Target, the C-terminal domain-containing bacterial protein of the transcriptional coactivator p15 (PC4) family: MSSTVEDLTIHYEEDGQIIVKELDKEVLTKGAWTTIMFRYQQLDRKTEEYGKDMYTIRRFRKMKGEYRPQSKFNISSPAQARKIIDALEGWLKDVEE

Starting binder, a nanobody (VHH): QVQLQESGGGLVQAGGSLRLSCAASGRTFSKLDVGWYRQAPGKERELVATITSGGILDYADSVRGRFTIARDNAKNTVYLQMNSLNPEDTAVYYCNAEEILLYLGEIYNYWGQGTQVTVSS

The two are predicted to dock like this:
């Protein structure tokens, strides 16, 4: 189905209701392996409200004209995103370009 | 949920033809990647032919030029036309459908139960 990076989305509707709301998309790498970070919210079916921002890093491999998911890592909250940022920033301070 | 049912197998003499059908129930077939696999006695299951939801075809080298895969999305069915059959084509043929669920980052596979094709010399 998805044949271009521009077509890749995690947006999902079921019976006209948005279950996963994609808010933003950042392509991190493009090539034989394509890595995209999505910012999104999920519908809480019990409350019918969308929750806090969540983030997911997805890796794809293009095969037979289609991008196929290969791996993922979900970041369940802005607080968890902050911990990842702080760790990476700390390690990168010692890295020379 | 997708359920697949193969039909059209049987016994045929070498040089003959068969047409296999794979009918899908459940979700819309048009969004699935569909393929045929086969497994001969004592061998691993191998790819025979695939057709993506976008219509891109692929064939195993051993069947290229003899087999044709086609899909009819209005009937939720994929066909495998098998011509110039030889005894080495004898196997159980399985229909496979792949559903790519981007929102989950998952690929789900669905298999039929198989249909026997036997090619006598």
């Amino acid at each position: 189905m998805s044949s271009t990076v521009e077509d890749l989305t995690i947006h999902y509707e079921e019976d006209g209701q948005i279950i996963v709301k994609e808010l933003d998309k950042e392509v991190l790498t493009k090539g034989a392996w394509t890595t995209i970070m999505f910012r999104y919210q999920q519908l809480d079916r019990k409350t019918e409200e969308y929750g806090k921002d969540m983030y997911t890093i997805r890796r794809f491999r293009k095969m037979k004209g289609e991008y196929r998911p290969q791996s993922k890592f979900n970041i369940s909250s802005p607080a968890q995103a902050r911990k990842i940022i702080d760790a990476l920033e700390g390690w990168l301070k010692d890295v020379e370009e | 949920q997708v359920q697949l049912q193969e039909s059209g197998g049987g016994l045929v003499q070498a040089g003959g033809s068969l047409r296999l059908s794979c009918a899908a129930s459940g979700r819309t077939f048009s969004k699935l990647d569909v393929g045929w696999y086969r497994q001969a006695p004592g061998k691993e299951r191998e790819l025979v032919a695939t057709i993506t939801s976008g219509g891109i075809l692929d064939y195993a080298d051993s069947v290229r030029g003899r087999f044709t895969i086609a899909r009819d999305n209005a009937k939720n069915t994929v066909y495998l036309q098998m011509n110039s059959l030889n005894p080495e084509d004898t196997a159980v043929y399985y229909c496979n459908a792949e559903e790519i669920l981007l929102y989950l980052g998952e690929i789900y596979n669905y298999w039929g139960q198989g249909t026997q094709v036997t090619v006598s010399s």

The site is a patch of target strands and loops. Binder CDR3 lies against target Leu8, Ile10, Tyr12, Arg58, Arg68, Pro69 and Lys72, while CDR2 meets target Lys64 and Glu66. Numbering is sequential along each chain, not an antibody scheme.

Every structure and outcome here is computed, not measured. Each step mutates the incumbent, the best binder so far, and is judged against it.

## Step 1

Q: Binder Ser53 to Gly, Leu102 to Met, Tyr103 to Arg. Ser53 hydrogen-bonds to target Glu66. Leu102 rests on target Leu8, Tyr103 on Ile10 and Tyr12, and both make backbone hydrogen bonds to Arg58. Is less affinity predicted?

A: Yes, far less, and no reliable pose emerges. Arginine may be ill-suited to a hydrophobic patch beside target Arg58.

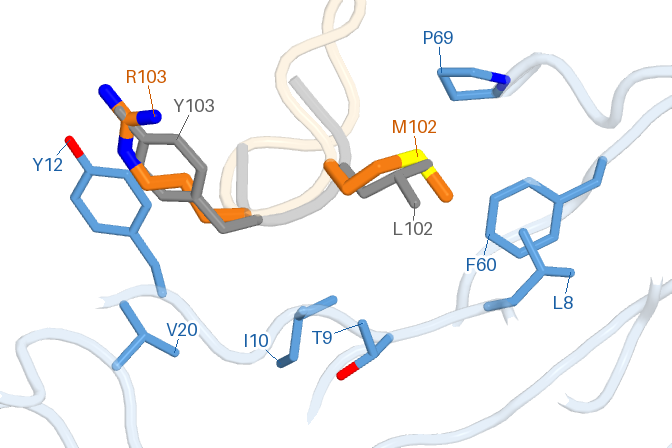
Leu102 to Met and Tyr103 to Arg near target Leu8, Ile10 and Tyr12, with old side chains gray, new ones orange and the target blue. Here and below, any dashes link polar atoms that lie close in one sampled model; only those that persist from model to model count as bonds in the text.

## Step 2

Q: Binder Gly105 to Trp, Ile107 to Phe. Gly105 grazes target Arg58, Pro69 and Lys72; Ile107 lies against Arg68 and Pro69. How does the predicted interaction change?

A: It is greatly diminished, and the binder's placement becomes uncertain. Either ring could crowd this part of the site.

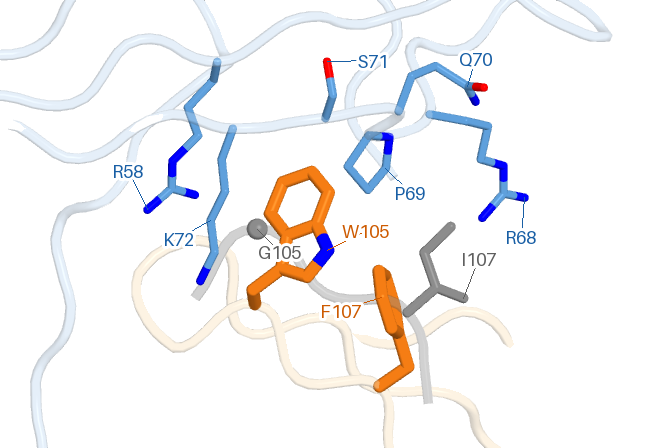
Gly105 to Trp and Ile107 to Phe near target Arg58, Arg68, Pro69 and Lys72.

## Step 3

Q: Binder Asp33 to Asn, Val34 to Leu. Asp33, in CDR1, sits near the like-charged target Glu66; Val34 makes no lasting contact. True or false: the variant is predicted to outperform the incumbent.

A: True, and it becomes the incumbent. Asn33 hydrogen-bonds to Glu66, while Leu34 stays off the target. Replacing a repelling acid with a neutral donor probably helps, even though binder Ser53 loses its bond to Glu66 and binder Glu98 now sits near that acid.

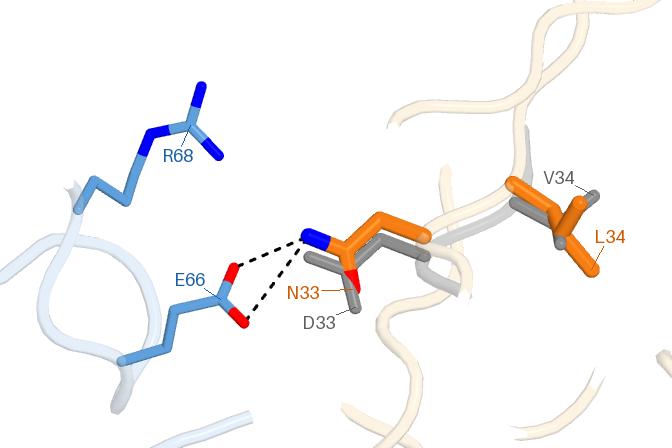
Asp33 to Asn and Val34 to Leu, with target Glu66 and Arg68.

## Step 4

Q: Binder Glu106 to Leu, Ile107 to Tyr. Glu106 forms a salt bridge with target Lys72; Ile107 contacts Arg68 and Pro69. Keep or toss, on predicted binding?

A: Toss; it worsens sharply, with no dependable pose. Leucine cannot pair with lysine's charge, and tyrosine may fit poorly.

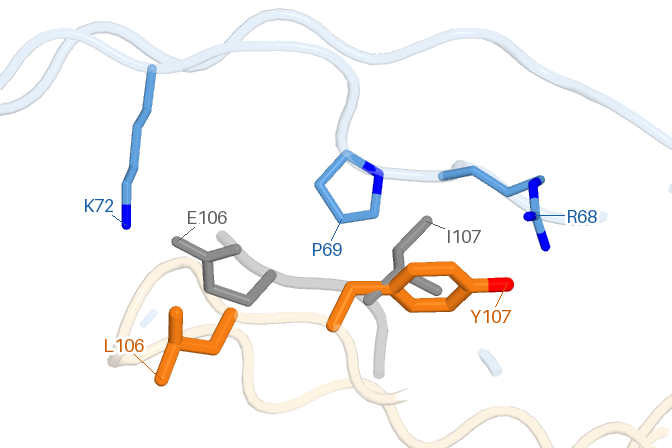
Glu106 to Leu and Ile107 to Tyr, laid onto the earlier pose near target Arg68, Pro69 and Lys72.

## Step 5

Q: Binder Asn33 to Asp, Tyr103 to Met, Ile107 to Trp. Asn33 bonds to target Glu66, Tyr103 covers Ile10 and Tyr12, and Ile107 meets Arg68 and Pro69. Is less affinity expected?

A: Yes, much less, and the pose is unresolved. Restored repulsion at 33, a missing ring at 103 and a reshaped 107 are all plausible causes.

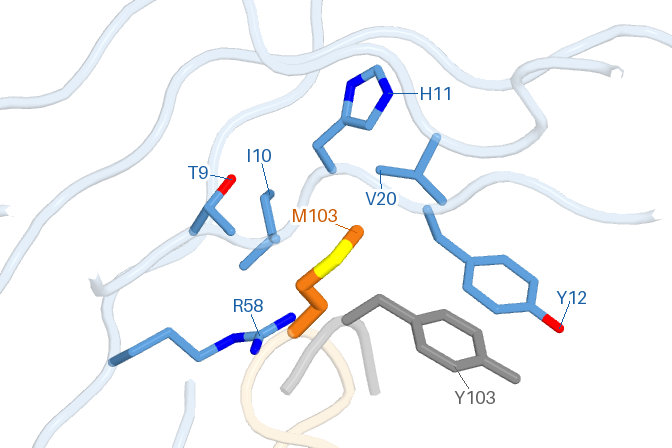
Tyr103 to Met, laid onto the earlier pose near target Ile10, Tyr12 and Val20.

## Step 6

Q: Binder Thr52 to Trp, Ile56 to Val, Asn109 to Thr. Thr52 and Ile56 only brush target Lys64; Asn109 has no stable contact. What happens to the modelled interaction?

A: It is enhanced, and all three mutations carry forward. Trp52 spreads over target Met63, Lys64, Glu66 and Arg68, Val56 settles against Lys64, and Thr109 remains uninvolved. Binder Tyr103 also reaches target Val20, while binder Asp58 stops packing on Lys64 but keeps its salt bridge there. The broad indole, suited to lying along long side chains, is the likeliest contributor, though it is not tested alone.

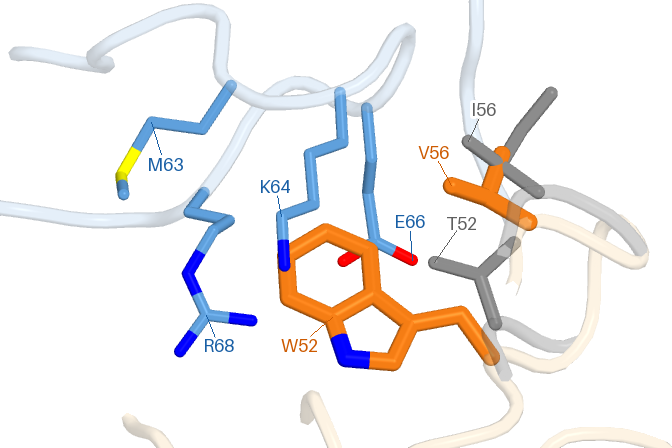
Thr52 to Trp and Ile56 to Val, with target Met63, Lys64, Glu66 and Arg68.

## Step 7

Q: Binder Gly54 to Asp, Val56 to Tyr, Gly105 to Ser. Gly54 skims target Met1, Val56 contacts Lys64, and Gly105 grazes Arg58, Pro69 and Lys72. True or false: the variant is predicted to beat the incumbent.

A: False, it falls far short. Asp54 finds no partner, Tyr56 keeps the Lys64 contact, and Ser105 presses on Arg58 and Lys72. Binder Glu106 loses its salt bridge, and Ile100 and Tyr103 lose target Glu66 and Val20, respectively. Even a small side chain at 105 may displace the loop.

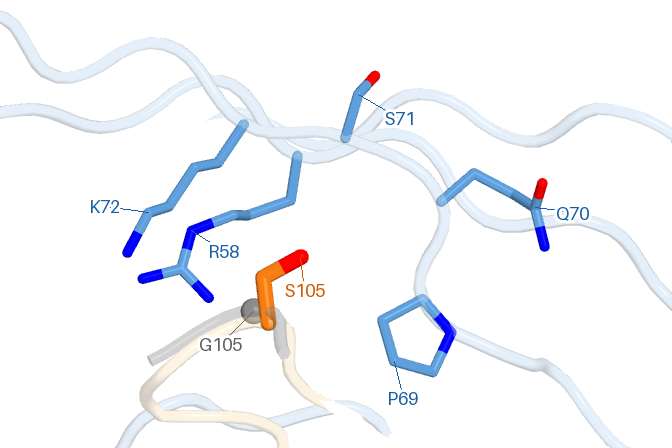
Gly105 to Ser near target Arg58, Pro69 and Lys72.

## Step 8

Q: Binder Leu102 to Met, Tyr103 to His, Leu104 to Thr. Leu102 touches target Leu8 and Pro69, Tyr103 covers Ile10, Tyr12 and Val20, and Leu104's backbone bonds to Lys72. Keep or toss, by the prediction?

A: Toss; binding worsens. The backbone bonds survive, but Met102 trades Leu8 for Phe60 and His103 misses Ile10. Binder Asn33 and Ile100 also let go of target Glu66. The smaller, more polar ring probably covers the patch less well.

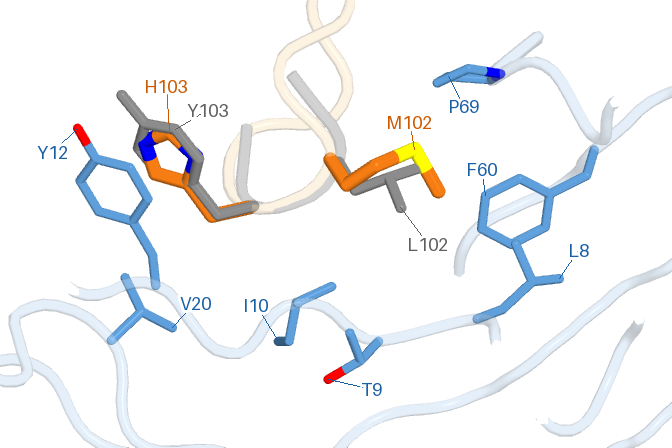
Leu102 to Met and Tyr103 to His near target Leu8, Ile10, Tyr12 and Phe60.

## Step 9

Q: Binder Ile100 to Leu, Leu102 to Phe, Tyr103 to Pro. Ile100 contacts target Glu66 and Pro69; Leu102 and Tyr103 span Leu8 to Val20 and bond to Arg58 through their backbones. Is less affinity predicted?

A: Yes, far less, with no trustworthy pose. Proline removes the aromatic ring and restricts the backbone, which could mask any merit in the other mutations.

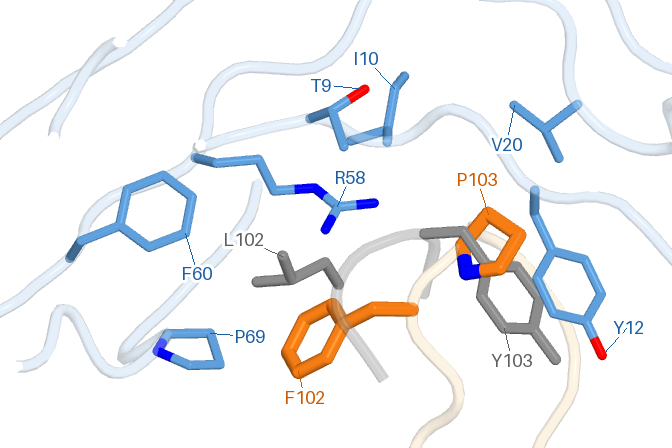
Leu102 to Phe and Tyr103 to Pro near target Ile10, Tyr12, Arg58 and Phe60.

## Step 10

Q: Binder Leu57 to Ile, Leu102 to Tyr, Tyr108 to Lys. Only Leu102 steadily touches the target, at Leu8, Pro69 and, through its backbone, Arg58. How does the predicted interaction change?

A: It is enhanced, and the variant becomes the incumbent. Tyr102 retains those contacts, adds target Ser2 and Phe60, and hydrogen-bonds to the backbone of Tyr67. Ile57 and Lys108 stay clear of the target, so the likely explanation is a ring that fills the space and a hydroxyl that anchors it.

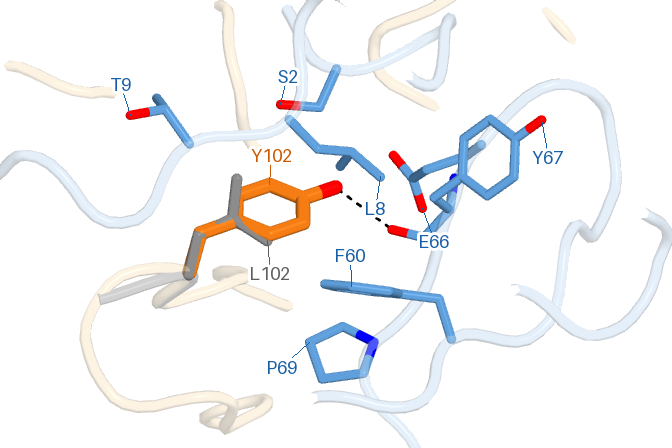
Leu102 to Tyr among target Ser2, Leu8, Phe60, Tyr67 and Pro69.

## Step 11

Q: Binder Asn33 to Ile, Tyr102 to Thr, Leu104 to Asp. Asn33 bonds to target Glu66, Tyr102 nestles among Leu8, Phe60 and Pro69, and Leu104's backbone holds Lys72. True or false: the variant is expected to outperform the incumbent.

A: False, by a wide margin. Ile33 only grazes Glu66 and Arg68, Thr102 keeps just its backbone bond to Arg58, and Asp104 keeps the Lys72 bond without adding a salt bridge. New bonds from binder Ser53 and Gly54 to Glu66 apparently cannot offset the lost packing.

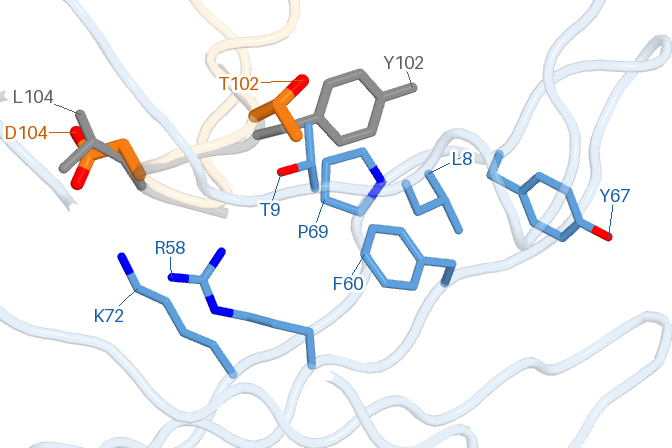
Tyr102 to Thr and Leu104 to Asp near target Leu8, Arg58, Phe60 and Lys72.

## Step 12

Q: Binder Ser53 to Trp, Tyr103 to Val. Ser53 brushes target Glu66; Tyr103 covers Ile10, Tyr12 and Val20. Keep or toss, on modelled binding?

A: Toss; it worsens. Trp53 gains target Met1 and a hydrogen bond to Glu66, but Val103 loses Ile10. Valine is hydrophobic yet probably too short to span the patch.

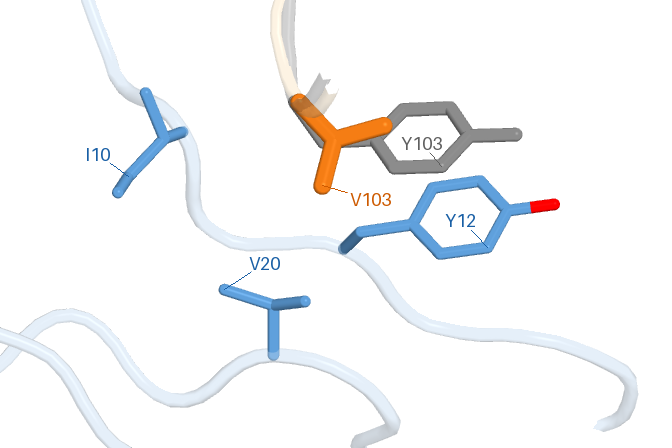
Tyr103 to Val near target Ile10, Tyr12 and Val20.

## Step 13

Q: Binder Asp58 to Tyr, Leu104 to Asp, Gly105 to Trp. Asp58 pairs with target Lys64, Leu104's backbone bonds to Lys72, and Gly105 skims Arg58, Pro69 and Lys72. Is less affinity predicted?

A: Yes, much less, and the placement is uncertain. Tyrosine forfeits the salt bridge, and tryptophan likely crowds the loop.

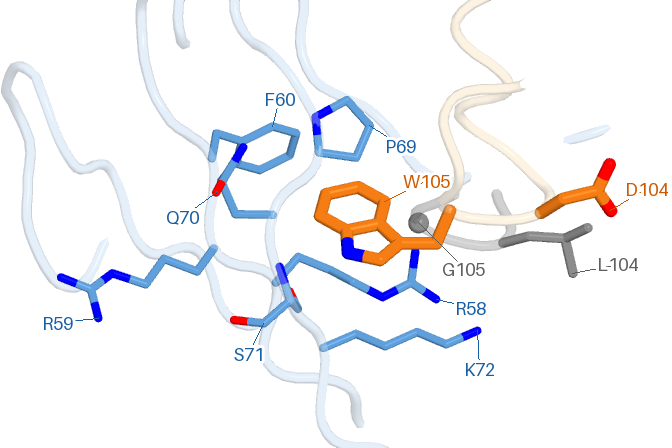
Leu104 to Asp and Gly105 to Trp near target Arg58, Pro69 and Lys72.

## Step 14

Q: Binder Thr50 to Asn, Val56 to Thr, Leu104 to Phe. Thr50 grazes target Lys64, Val56 rests against it, and Leu104's backbone bonds to Lys72. What happens to the computed interaction?

A: It is diminished. Asn50 makes no lasting contact, Thr56 stays on Lys64, and Phe104 keeps its bond and adds target Tyr12. Binder Glu106 loses its salt bridge to Lys72, which may outweigh the added packing.

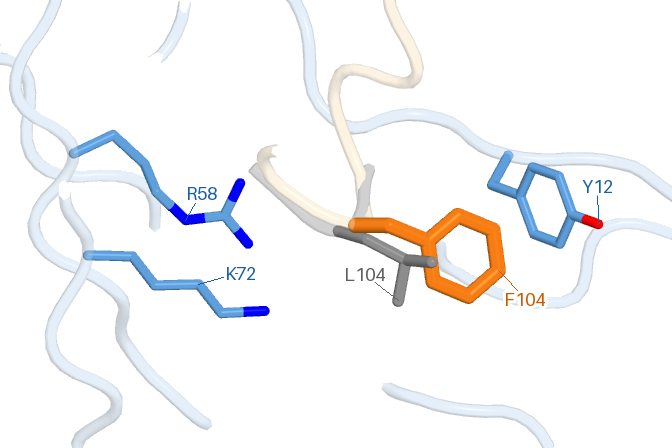
Leu104 to Phe near target Tyr12, Arg58 and Lys72.

## Step 15

Q: Binder Asp58 to Tyr, Tyr102 to His, Gly105 to Thr. Asp58 pairs with target Lys64, Tyr102 bonds to Tyr67's backbone beside Phe60, and Gly105 skims Arg58, Pro69 and Lys72. True or false: the variant is predicted to beat the incumbent.

A: False, it does far worse, with no reliable pose. A lost charge pair, a shorter ring and a side chain at 105 could each contribute.

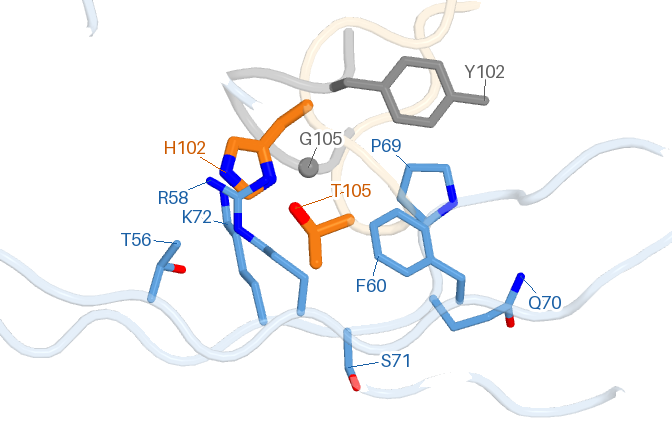
Tyr102 to His and Gly105 to Thr, laid onto the earlier pose near target Arg58, Phe60, Pro69 and Lys72.

## Step 16

Q: Binder Tyr102 to Ser, Ile107 to Leu. Tyr102 contacts target Ser2, Leu8, Phe60, Tyr67 and Pro69; Ile107 meets Arg68 and Pro69. Keep or toss, on predicted binding?

A: Toss; it worsens greatly. Leu107 preserves its contacts, but Ser102 retains only the backbone bond to target Arg58, and binder Tyr103 slips off target Ile10. As with threonine, a hydroxyl without the ring seems insufficient.

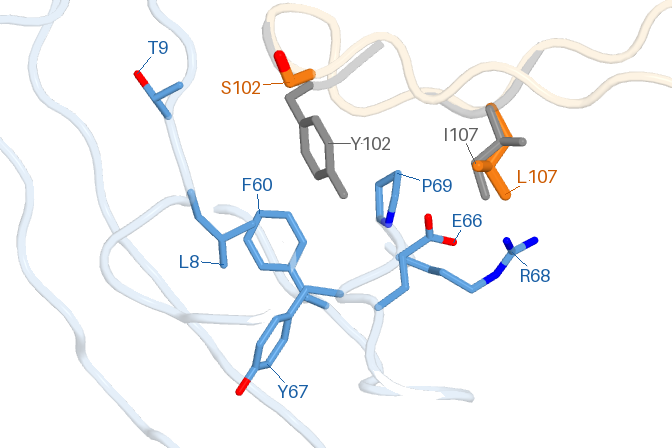
Tyr102 to Ser and Ile107 to Leu near target Leu8, Phe60, Arg68 and Pro69.

## Step 17

Q: Binder Asn33 to Arg, Tyr103 to Glu. Asn33 bonds to target Glu66; Tyr103 covers Ile10, Tyr12 and Val20. Is less affinity expected?

A: Yes, less. Arg33 lands near the like-charged target Arg68 instead of pairing with Glu66. Glu103 loses Ile10 and Val20, and binder Tyr102 loses target Pro69. Neither position appears to welcome a charge.

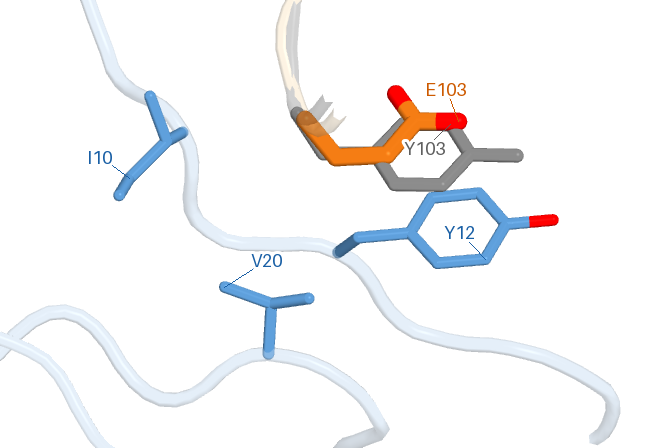
Tyr103 to Glu near target Ile10, Tyr12 and Val20.

## Step 18

Q: Binder Ile100 to Pro, Leu104 to Tyr, Ile107 to Val. Ile100 touches target Glu66 and Pro69, Leu104's backbone holds Lys72, and Ile107 meets Arg68 and Pro69. How does the predicted interaction change?

A: It is greatly diminished, and the pose is unresolved. Changing both isoleucines may loosen the grip on Pro69, though no contacts confirm this.

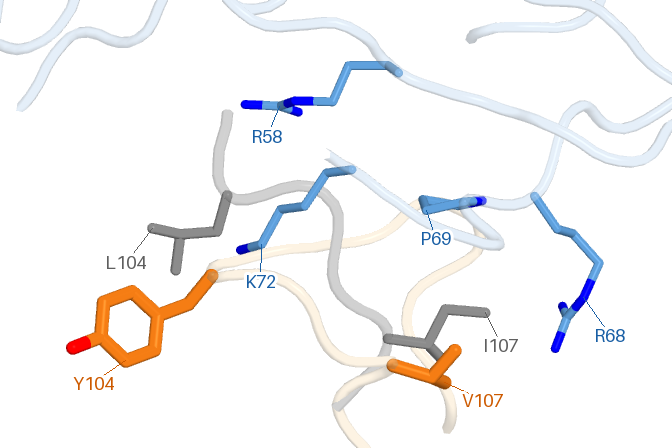
Leu104 to Tyr and Ile107 to Val, laid onto the earlier pose near target Arg68, Pro69 and Lys72.

## Step 19

Q: Binder Tyr102 to His, Tyr103 to Phe, Glu106 to Gly. Tyr102 bonds to target Tyr67's backbone, Tyr103 covers Ile10, Tyr12 and Val20, and Glu106 pairs with Lys72. True or false: the variant is predicted to outperform the incumbent.

A: False, it falls far behind, with no dependable pose. Histidine's shorter reach and the missing salt bridge are plausible causes, so the conservative Phe103 cannot be judged separately.

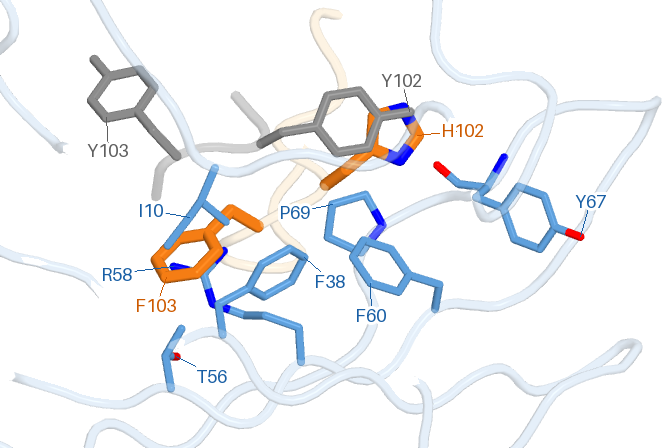
Tyr102 to His and Tyr103 to Phe, laid onto the earlier pose near target Ile10, Arg58, Phe60 and Tyr67.

## What the predictions favor

The best design combines the mutations of steps 3, 6 and 10. It is predicted to bind far better than the start, with a confidently modelled interface.

Final sequence: QVQLQESGGGLVQAGGSLRLSCAASGRTFSKLNLGWYRQAPGKERELVATIWSGGVIDYADSVRGRFTIARDNAKNTVYLQMNSLNPEDTAVYYCNAEEILYYLGEIKTYWGQGTQVTVSS

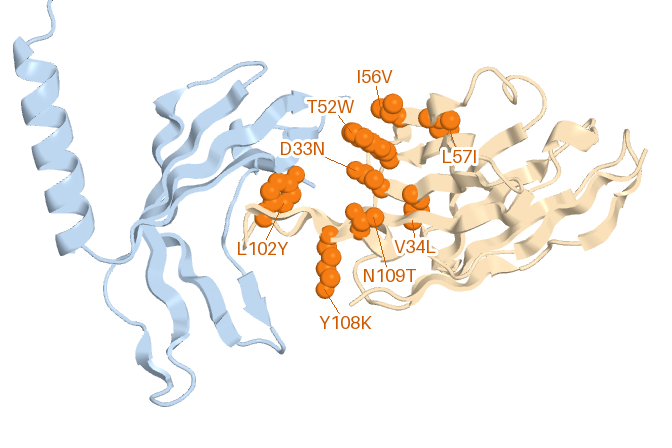
The final complex, with the target pale blue, the binder pale orange and the side chains that differ from the start as orange spheres.

The predictions favor aromatic side chains at three binder positions: Trp52 across target Met63, Lys64, Glu66 and Arg68; Tyr102 among target Leu8, Phe60 and Pro69, bonded to Tyr67's backbone; and Tyr103 over target Ile10, Tyr12 and Val20. The binder backbone at 102 to 104 holds target Arg58 and Lys72, binder Ile100 and Ile107 supply hydrophobic contact with target Pro69, and binder Val56 rests on target Lys64.

They also favor matched charges: binder Asp58, Glu98 and Glu106 opposite target Lys64, Arg68 and Lys72, respectively. Binder position 33, near both target Glu66 and Arg68, does best with neutral, hydrogen-bonding asparagine.

They disfavor a charge at binder 33 or 103, a small residue at 102, any side chain tried at 105, aromatic rings at 107 and loss of the salt bridges. Because mutations always come in groups, each of these preferences remains an inference.